The target is the ribonuclease VapC from Gammaproteobacteria.

Target sequence: MAETFLVDASFLVPAIRSSHEFHLPCYTFAEDHRDAKWIIPNLAIFEFQATQSRRNRGDNDSREPYRHIYWENAVPYEVGPELTKKAWELDLFNRFDRLKGADLVYACIAKIENVPLVTRDNDFSRYSKEITIINPVTDSDF

Starting minibinder: MKLSKKEIKKALKKLVQKMHKEVSKAYDKKKKESGGKVSPEEEFMFEKVRRVFVKFYKAVKKQ

Predicted starting complex, target first:
Amino acid sequence: MAETFLVDASFLVPAIRSSHEFHLPCYTFAEDHRDAKWIIPNLAIFEFQATQSRRNRGDNDSREPYRHIYWENAVPYEVGPELTKKAWELDLFNRFDRLKGADLVYACIAKIENVPLVTRDNDFSRYSKEITIINPVTDSDF
Amino acid sequence: MKLSKKEIKKALKKLVQKMHKEVSKAYDKKKKESGGKVSPEEEFMFEKVRRVFVKFYKAVKKQ
């Protein structure tokens, strides 16, 4: 069975930036699952690019997240009205009551599409009965 | 004092991540000094070194 993963910016940034302190676990996870289908929401792209701008290094990594080492199978995901409609129909805004901002969006996608969310953010862990969460940094057997 | 296998694995994990961080800092400094560009040869060498760290990390995790 082919695997499918959803990513947020907290995984995407260290997976792409070779100098990031969590690069090794995140990059290794991506490389080990290079044949998987990778869902990258447009929101994650905005968050990734916002991180680039805040560093103020002039180093705008021109490698699009879709062009990186595991992206031959990458699929963009549009965060738009249809997602909102499905989230309302499934009462997800109440079911993910402690998630704020972008985290709520990622959780809704993971639930609606029934795919694991790969993230470094521990705020999702309380919802492990609703969605599958993989944290390559903390879930390692080290 | 004798370290457990788990403690040795955690120490090695931290060591490989620190080594990767220091090599990455050297690359970033070189790139910054060269106006944001490095030669294709330098880029290839850094990618090879990064792959060594990935293999090392995997080997430690597998133990």

All structures and binding outcomes here are computed from predicted interfaces, and none has been measured.

The first variant changes lysine 13 to leucine in the binder's first helix, and it comes out ahead of the starting design in the prediction. Lys13 lay against the target's Phe142, while the leucine has no lasting contact. The binder shifts, bringing its Gln17 onto target Leu24 and Pro25 and its His20 against target Ser18. Its second helix gives up some contact with Phe142 and a salt bridge to Glu31. The gain probably comes from this repositioning. The variant becomes the template, the best design so far, on which new mutations are made and judged.

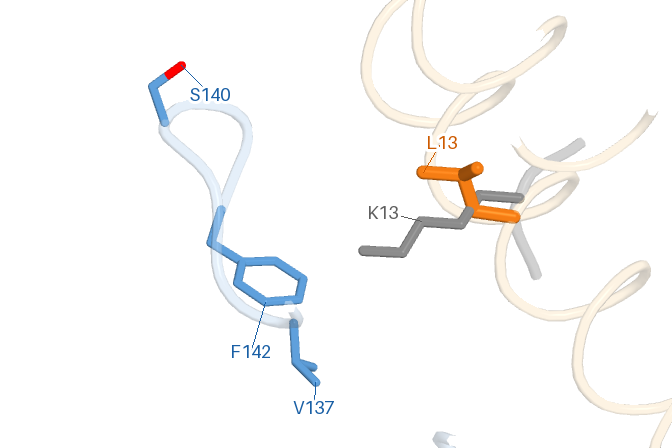
Lysine 13 to leucine near target Val137, Ser140 and Phe142, with the old side chain gray, the new one orange and target residues blue. The close-ups each come from a single predicted structure, whose polar contacts are dashed; the text follows the consensus of the predictions, so the two can differ.

With lysine 6 to tyrosine and aspartate 28 to histidine, predicted binding is essentially unchanged. Both first-helix positions only grazed the target. Now the tyrosine rests on target Phe142 and the histidine hydrogen-bonds to target Ser18, but these additions bring no net benefit, and neither is kept.

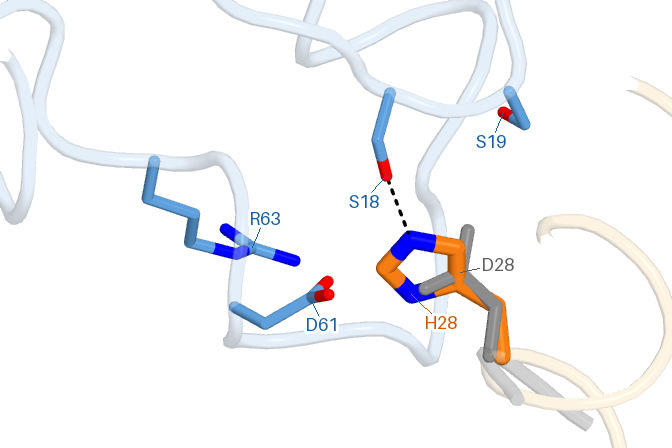
Aspartate 28 to histidine, with target Ser18, Ser19, Asp61 and Arg63.

Combining lysine 9 to arginine with lysine 21 to asparagine makes the modelled interaction weaker. Arg9 reaches target Phe142, where the lysine only brushed Asp141. Asn21 trades contact with target Glu21 for a hydrogen bond to the backbone of target Ser19. Losing the long, positive side chain beside a glutamate could matter, but the two mutations cannot be separated.

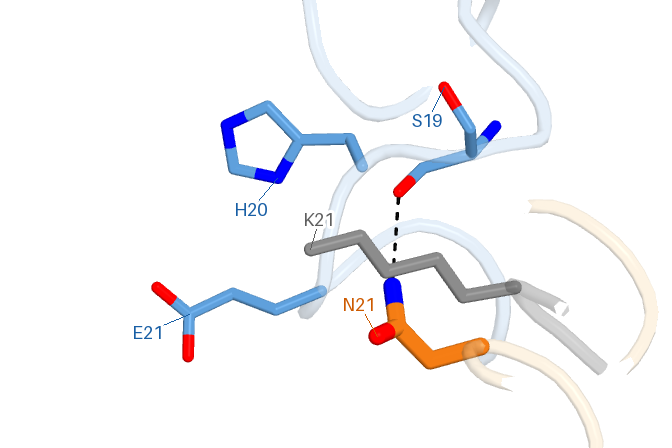
Lysine 21 to asparagine beside target Ser19, His20 and Glu21.

Next come lysine 10 to arginine and valine 54 to asparagine, and the modelled interface deteriorates sharply. The binder can no longer be placed reliably. In the template, Lys10 touches target Phe142, and Val54, on the second helix, sits against target Tyr27. Arginine is a conservative replacement, so the likelier culprit is the polar asparagine, which removes a hydrophobic partner for Tyr27 and is also less suited to a helix.

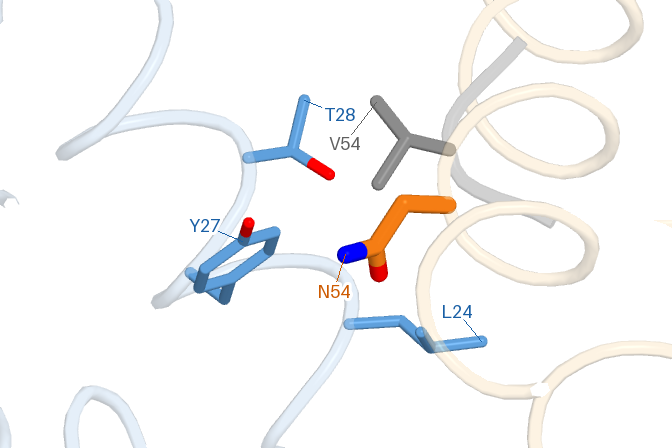
Valine 54 to asparagine, with target Leu24, Tyr27 and Thr28.

Changing tyrosine 57 to valine on its own gives weaker predicted binding. The tyrosine extends from the second helix to cover target Leu24 and Pro25, and without it the model finds no dependable binding position. Valine is hydrophobic too, but is probably too short to do the job of the ring.

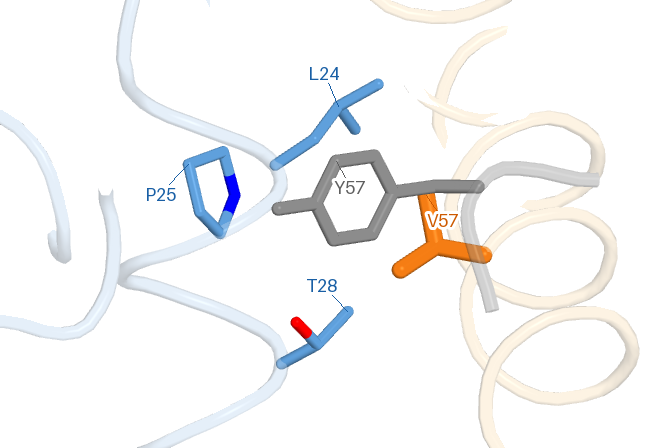
Tyrosine 57 to valine facing target Leu24, Pro25 and Thr28.

Lysine 25 to serine together with lysine 32 to glutamine leaves the prediction about level. Binder position 25 skims target Ser19 either way. Gln32 loses the lysine's salt bridge to target Asp59 and only brushes Asn56, while binder Arg50 drops its hydrogen bond to target His23. Neither bond seems essential here, and the template stays as it is.

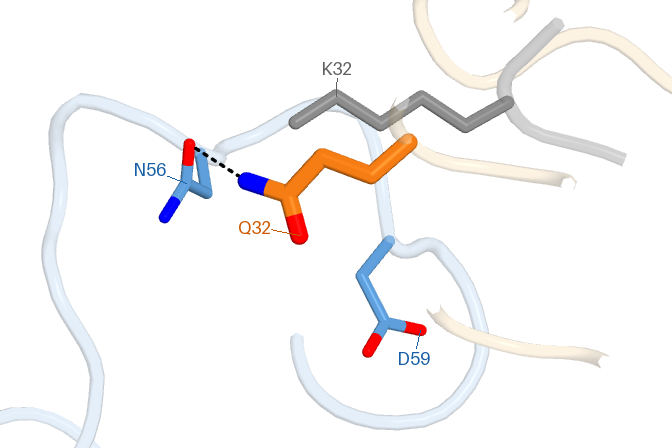
Lysine 32 to glutamine near target Asn56 and Asp59.

A variant carrying lysine 32 to tyrosine and phenylalanine 53 to tryptophan comes out far behind in the prediction, with no trustworthy placement on the target. The Lys32 salt bridge to target Asp59 was dispensable in the previous variant, so its loss is an unlikely explanation. Binder Phe53 lies against target Leu24, where a larger ring may not fit, although the new tyrosine could also contribute.

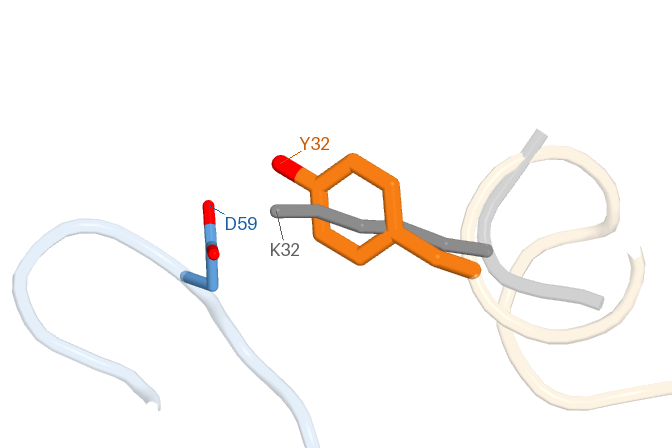
Lysine 32 to tyrosine beside target Asp59, with the variant laid onto the earlier design's pose.

When serine 24 to glutamate is paired with arginine 50 to glutamine, predicted binding is much weaker and the binder's position becomes uncertain. Binder Ser24 fits against target Ser18 and Ser19, hydrogen-bonding to the Ser18 backbone, so a long, charged glutamate may crowd that loop. Binder Arg50 hydrogen-bonds to target His23 and leans on Tyr27, which a shorter glutamine may struggle to do. Either mutation could be responsible.

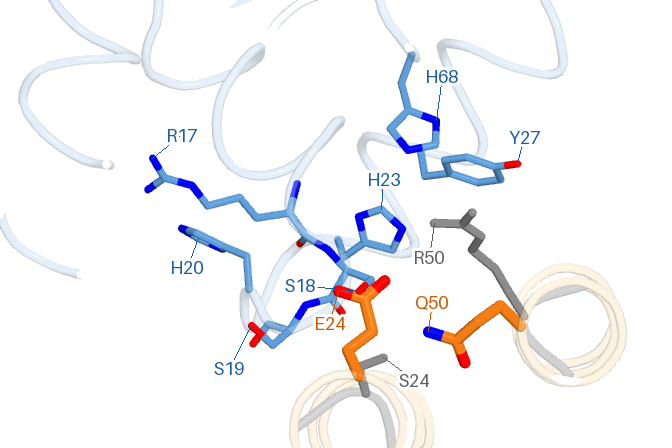
Serine 24 to glutamate and arginine 50 to glutamine, laid onto the earlier design's pose, with target residues including Ser18, Ser19, His23 and Tyr27.

The modelled interaction gets weaker with tyrosine 57 to tryptophan plus lysine 58 to arginine, and no reliable arrangement emerges. In the template, Tyr57 covers target Leu24 and Pro25, while Lys58 touches target Thr28 and forms a salt bridge with Asp32. Arginine preserves that charge, so suspicion falls on tryptophan, whose fused rings may be too bulky for the site.

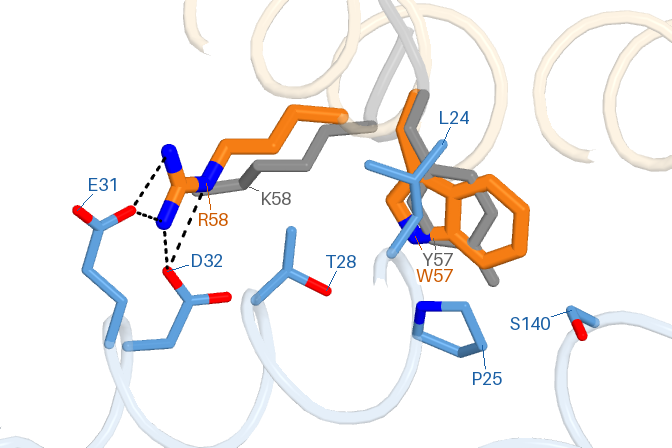
Tyrosine 57 to tryptophan and lysine 58 to arginine, with target Leu24, Pro25, Thr28 and Asp32.

Glutamine 17 to methionine and histidine 20 to methionine, both in the first helix, make predicted binding much stronger. Met17 retains the glutamine's contacts with target Leu24 and Pro25 and adds Phe22 and Phe142. Met20 stays on target His23 and Leu24 but gives up the histidine's contact with Ser18, including a backbone hydrogen bond. Nearby, binder Val16 meets Leu24, Lys14 reaches Phe142, and Ser24 gains a hydrogen bond to Ser18. Flexible, nonpolar side chains plausibly suit this hydrophobic patch better than polar ones, which must shed water to be buried. The credit belongs to the pair, and both enter the template.

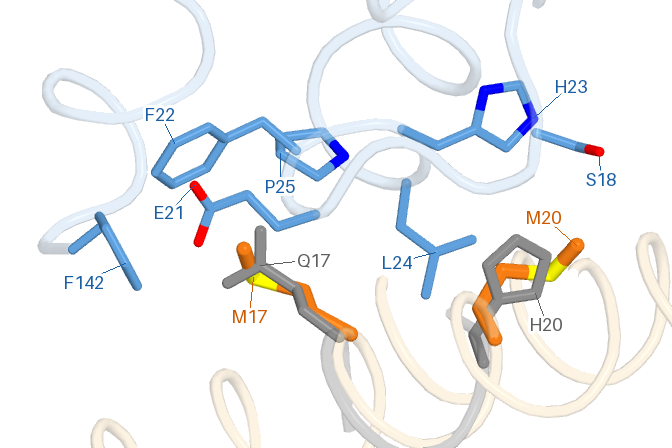
Glutamine 17 to methionine and histidine 20 to methionine among target Phe22, His23, Leu24, Pro25 and Phe142.

With valine 16 to alanine and valine 54 to lysine, the modelled interface deteriorates badly. Ala16 hardly reaches target Leu24, which the valine covered. Lys54 still lies along target Tyr27, adds a hydrogen bond to it, and forms a salt bridge with Glu31, as does binder Lys58. However, binder Met20 and Arg50 lose their contacts with target His23, and binder Phe46 leaves Ser18. New polar bonds apparently cannot make up for a poorer fit, though either mutation could be the cause.

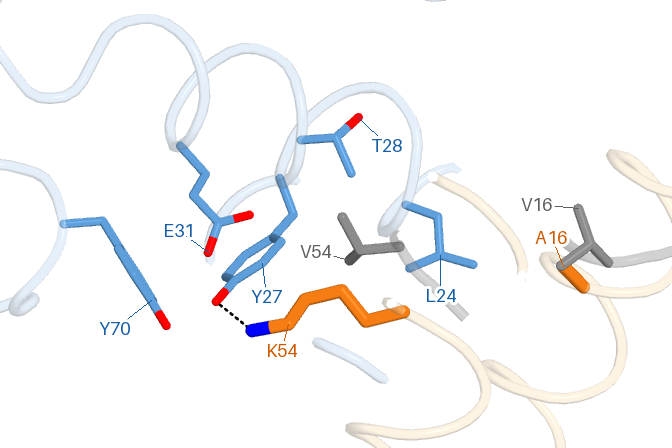
Valine 54 to lysine and valine 16 to alanine, with target Leu24, Tyr27, Thr28 and Glu31.

Glutamate 43 to glutamine with tyrosine 57 to threonine comes out behind in the prediction. Binder position 43 makes no consistent contact in either form. Tyr57 covered target Leu24, Pro25 and Thr28 and hydrogen-bonded to Ser140, whereas threonine only grazes the surface. Binder Lys61 picks up a bond to Ser140 and Leu13 meets Phe142, but Met17 slips off Leu24. As with valine, a short side chain seems unable to replace the ring.

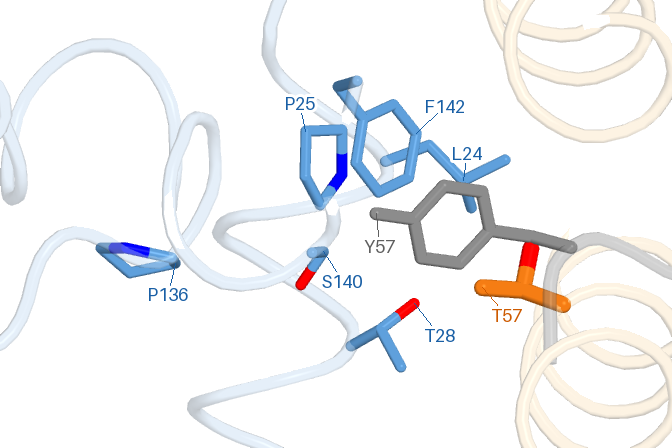
Tyrosine 57 to threonine, with target Leu24, Pro25, Thr28, Ser140 and Phe142.

Taken alone, lysine 58 to arginine makes no real difference to predicted binding and is not kept. Arginine preserves both the contact with target Thr28 and the salt bridge to Asp32. This supports blaming tryptophan in the earlier pairing, although the template has changed since then.

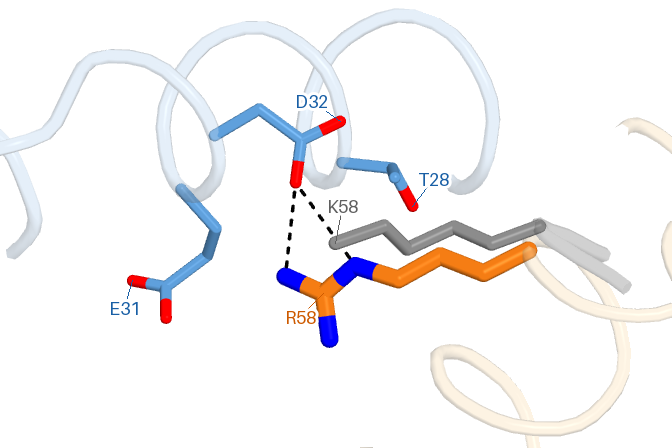
Lysine 58 to arginine beside target Thr28, Glu31 and Asp32.

The modelled interface improves with lysine 21 to glutamine and serine 24 to glycine. Gln21 keeps the contact with target Glu21, adds target His20, and hydrogen-bonds to the Ser19 backbone. Asparagine made that bond too but lacked the other contacts, so glutamine's extra length may help. Gly24 gives up the serine's hydrogen bonds to target Ser18, perhaps letting the helix settle against the loop, as binder Lys25 now touches Ser19. Met17 loses Leu24 and Phe142, yet the net effect is favorable, and the two mutations join the template together.

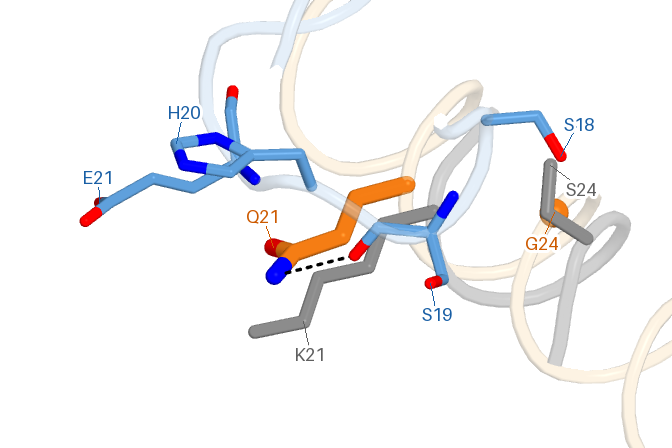
Lysine 21 to glutamine and serine 24 to glycine along target Ser18, Ser19, His20 and Glu21.

For lysine 6 to methionine plus leucine 13 to tryptophan, predicted binding is weaker. Binder position 6 touches target Phe142 before and after. Leu13, which by now also touches Phe142, gives way to a ring that reaches target Val137 as well. The contacts do not explain the decline, though tryptophan's bulk may be awkward here.

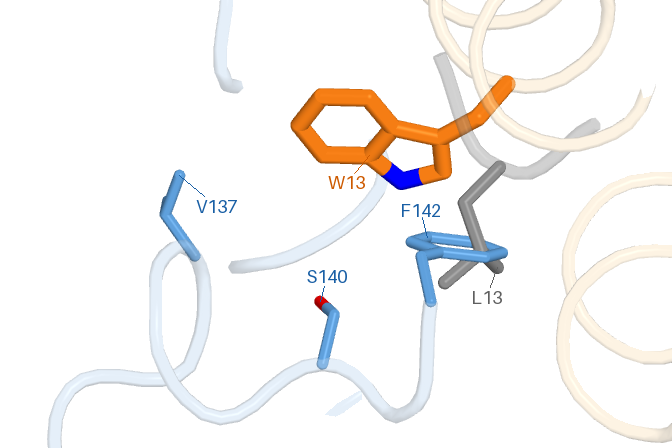
Leucine 13 to tryptophan, with target Val137, Ser140 and Phe142.

Lysine 10 to arginine, this time by itself, leaves the modelled interaction as it was. Both long, positive side chains rest on target Phe142. Although the template differs, this points toward Asn54 as the problem when the two were combined.

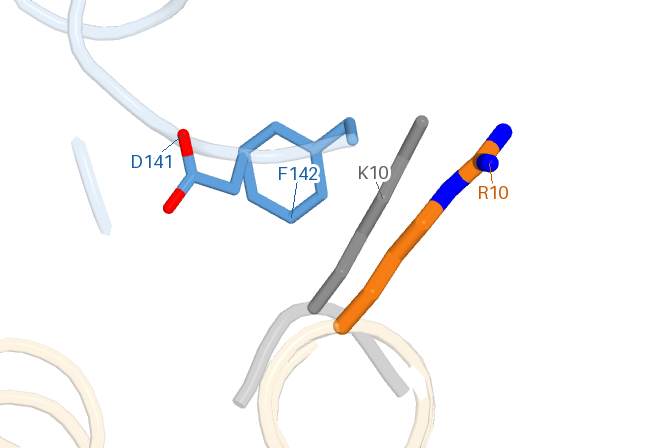
Lysine 10 to arginine next to target Asp141 and Phe142.

The prediction also holds steady for lysine 14 to arginine. Neither side chain at this first-helix position keeps contact with the target, so exchanging one positive residue for another has little to affect.

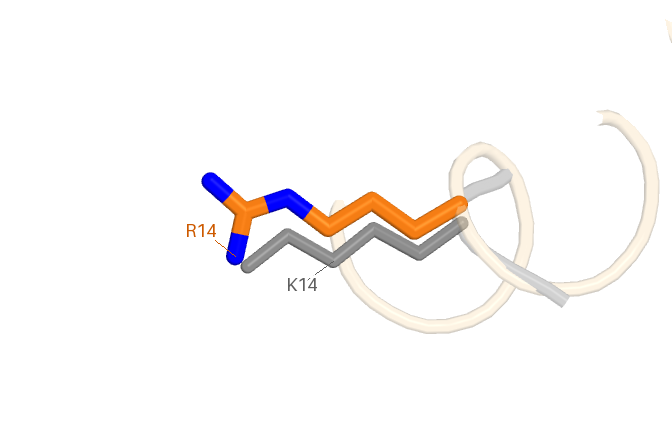
Lysine 14 to arginine, with no target residue close enough to be drawn.

Changing glycine 36 to asparagine has no appreciable effect on predicted binding. The position is in the loop between the binder's helices, and neither residue engages the target consistently. The template keeps its glycine.

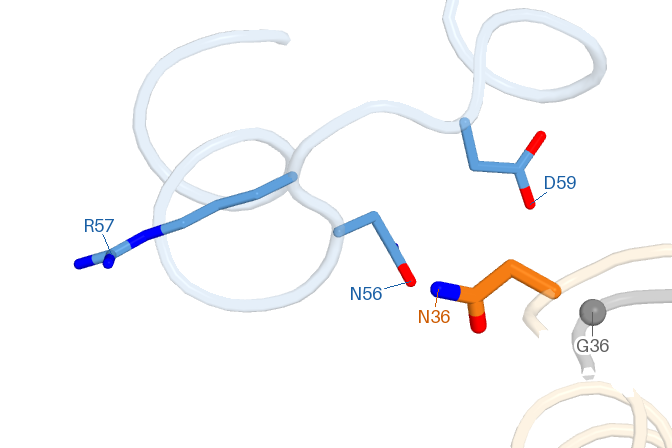
Glycine 36 to asparagine, with target Asn56, Arg57 and Asp59.

Glycine 36 to asparagine combined with tyrosine 57 to phenylalanine comes out level with the template in the prediction. Asn36 now hydrogen-bonds to the backbone of target Gly58. Phe57 keeps the tyrosine's contacts with target Leu24, Pro25 and Thr28 and adds Phe142. Since the loop mutation was neutral alone, the ring at 57 appears to matter and its hydroxyl appears dispensable. Neither mutation is adopted.

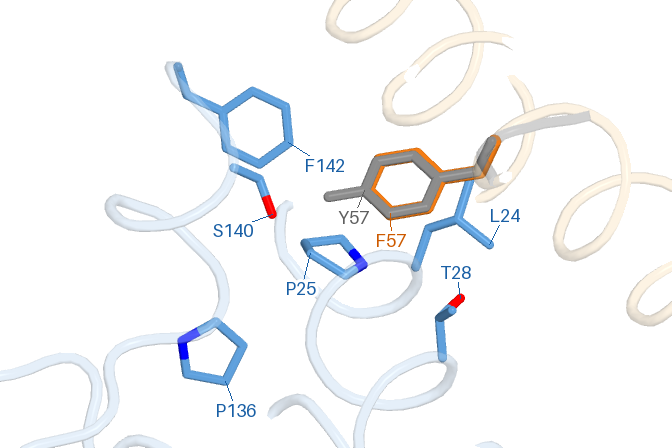
Tyrosine 57 to phenylalanine, with target Leu24, Pro25, Thr28, Ser140 and Phe142.

The best design overall therefore carries Leu13, Met17, Met20, Gln21 and Gly24, all in the first helix. Its predicted binding is much stronger than that of the starting design, and its interface is modelled with confidence.

Final minibinder: MKLSKKEIKKALLKLVMKMMQEVGKAYDKKKKESGGKVSPEEEFMFEKVRRVFVKFYKAVKKQ

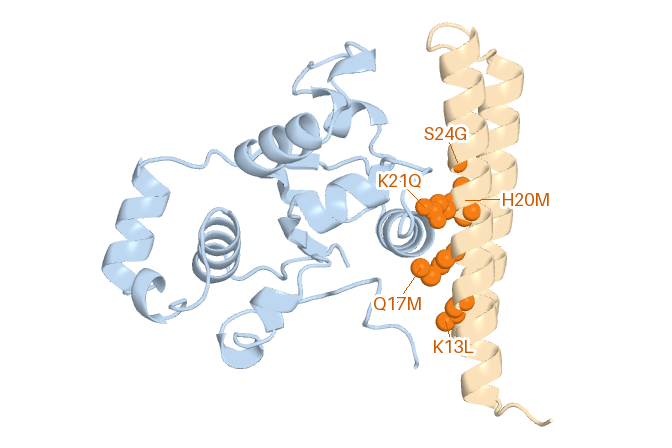
The final complex, with the target pale blue, the binder pale orange and side chains that differ from the start shown as orange spheres.

Against this target, the predictions favor close, nonpolar coverage of the stretch from Phe22 to Thr28. Binder Val16, Met20 and Phe53 surround target Leu24, Met17 covers Phe22 and Pro25, and Val54 sits against Tyr27 and Thr28. Binder position 57 does best with a single aromatic ring, either tyrosine or phenylalanine.

Around that core, the models favor a glutamine at binder position 21 paired with glycine at 24, facing the target's Ser18 to Glu21 loop. Leucine is the preferred residue of those tried at binder position 13, near target Phe142. Binder Arg50 is worth retaining against His23 and Tyr27, though it was never changed alone, and either lysine or arginine at 58 can pair with target Asp32.

The clearest thing to avoid is a short side chain at binder position 57. Variants with tryptophan at 13, 53 or 57, a polar residue at 54, alanine at 16 or glutamate at 24 also fare worse in the prediction, although each carried a second mutation. Extra hydrogen bonds and salt bridges did not reliably help, so the predictions favor fitting the hydrophobic patch first.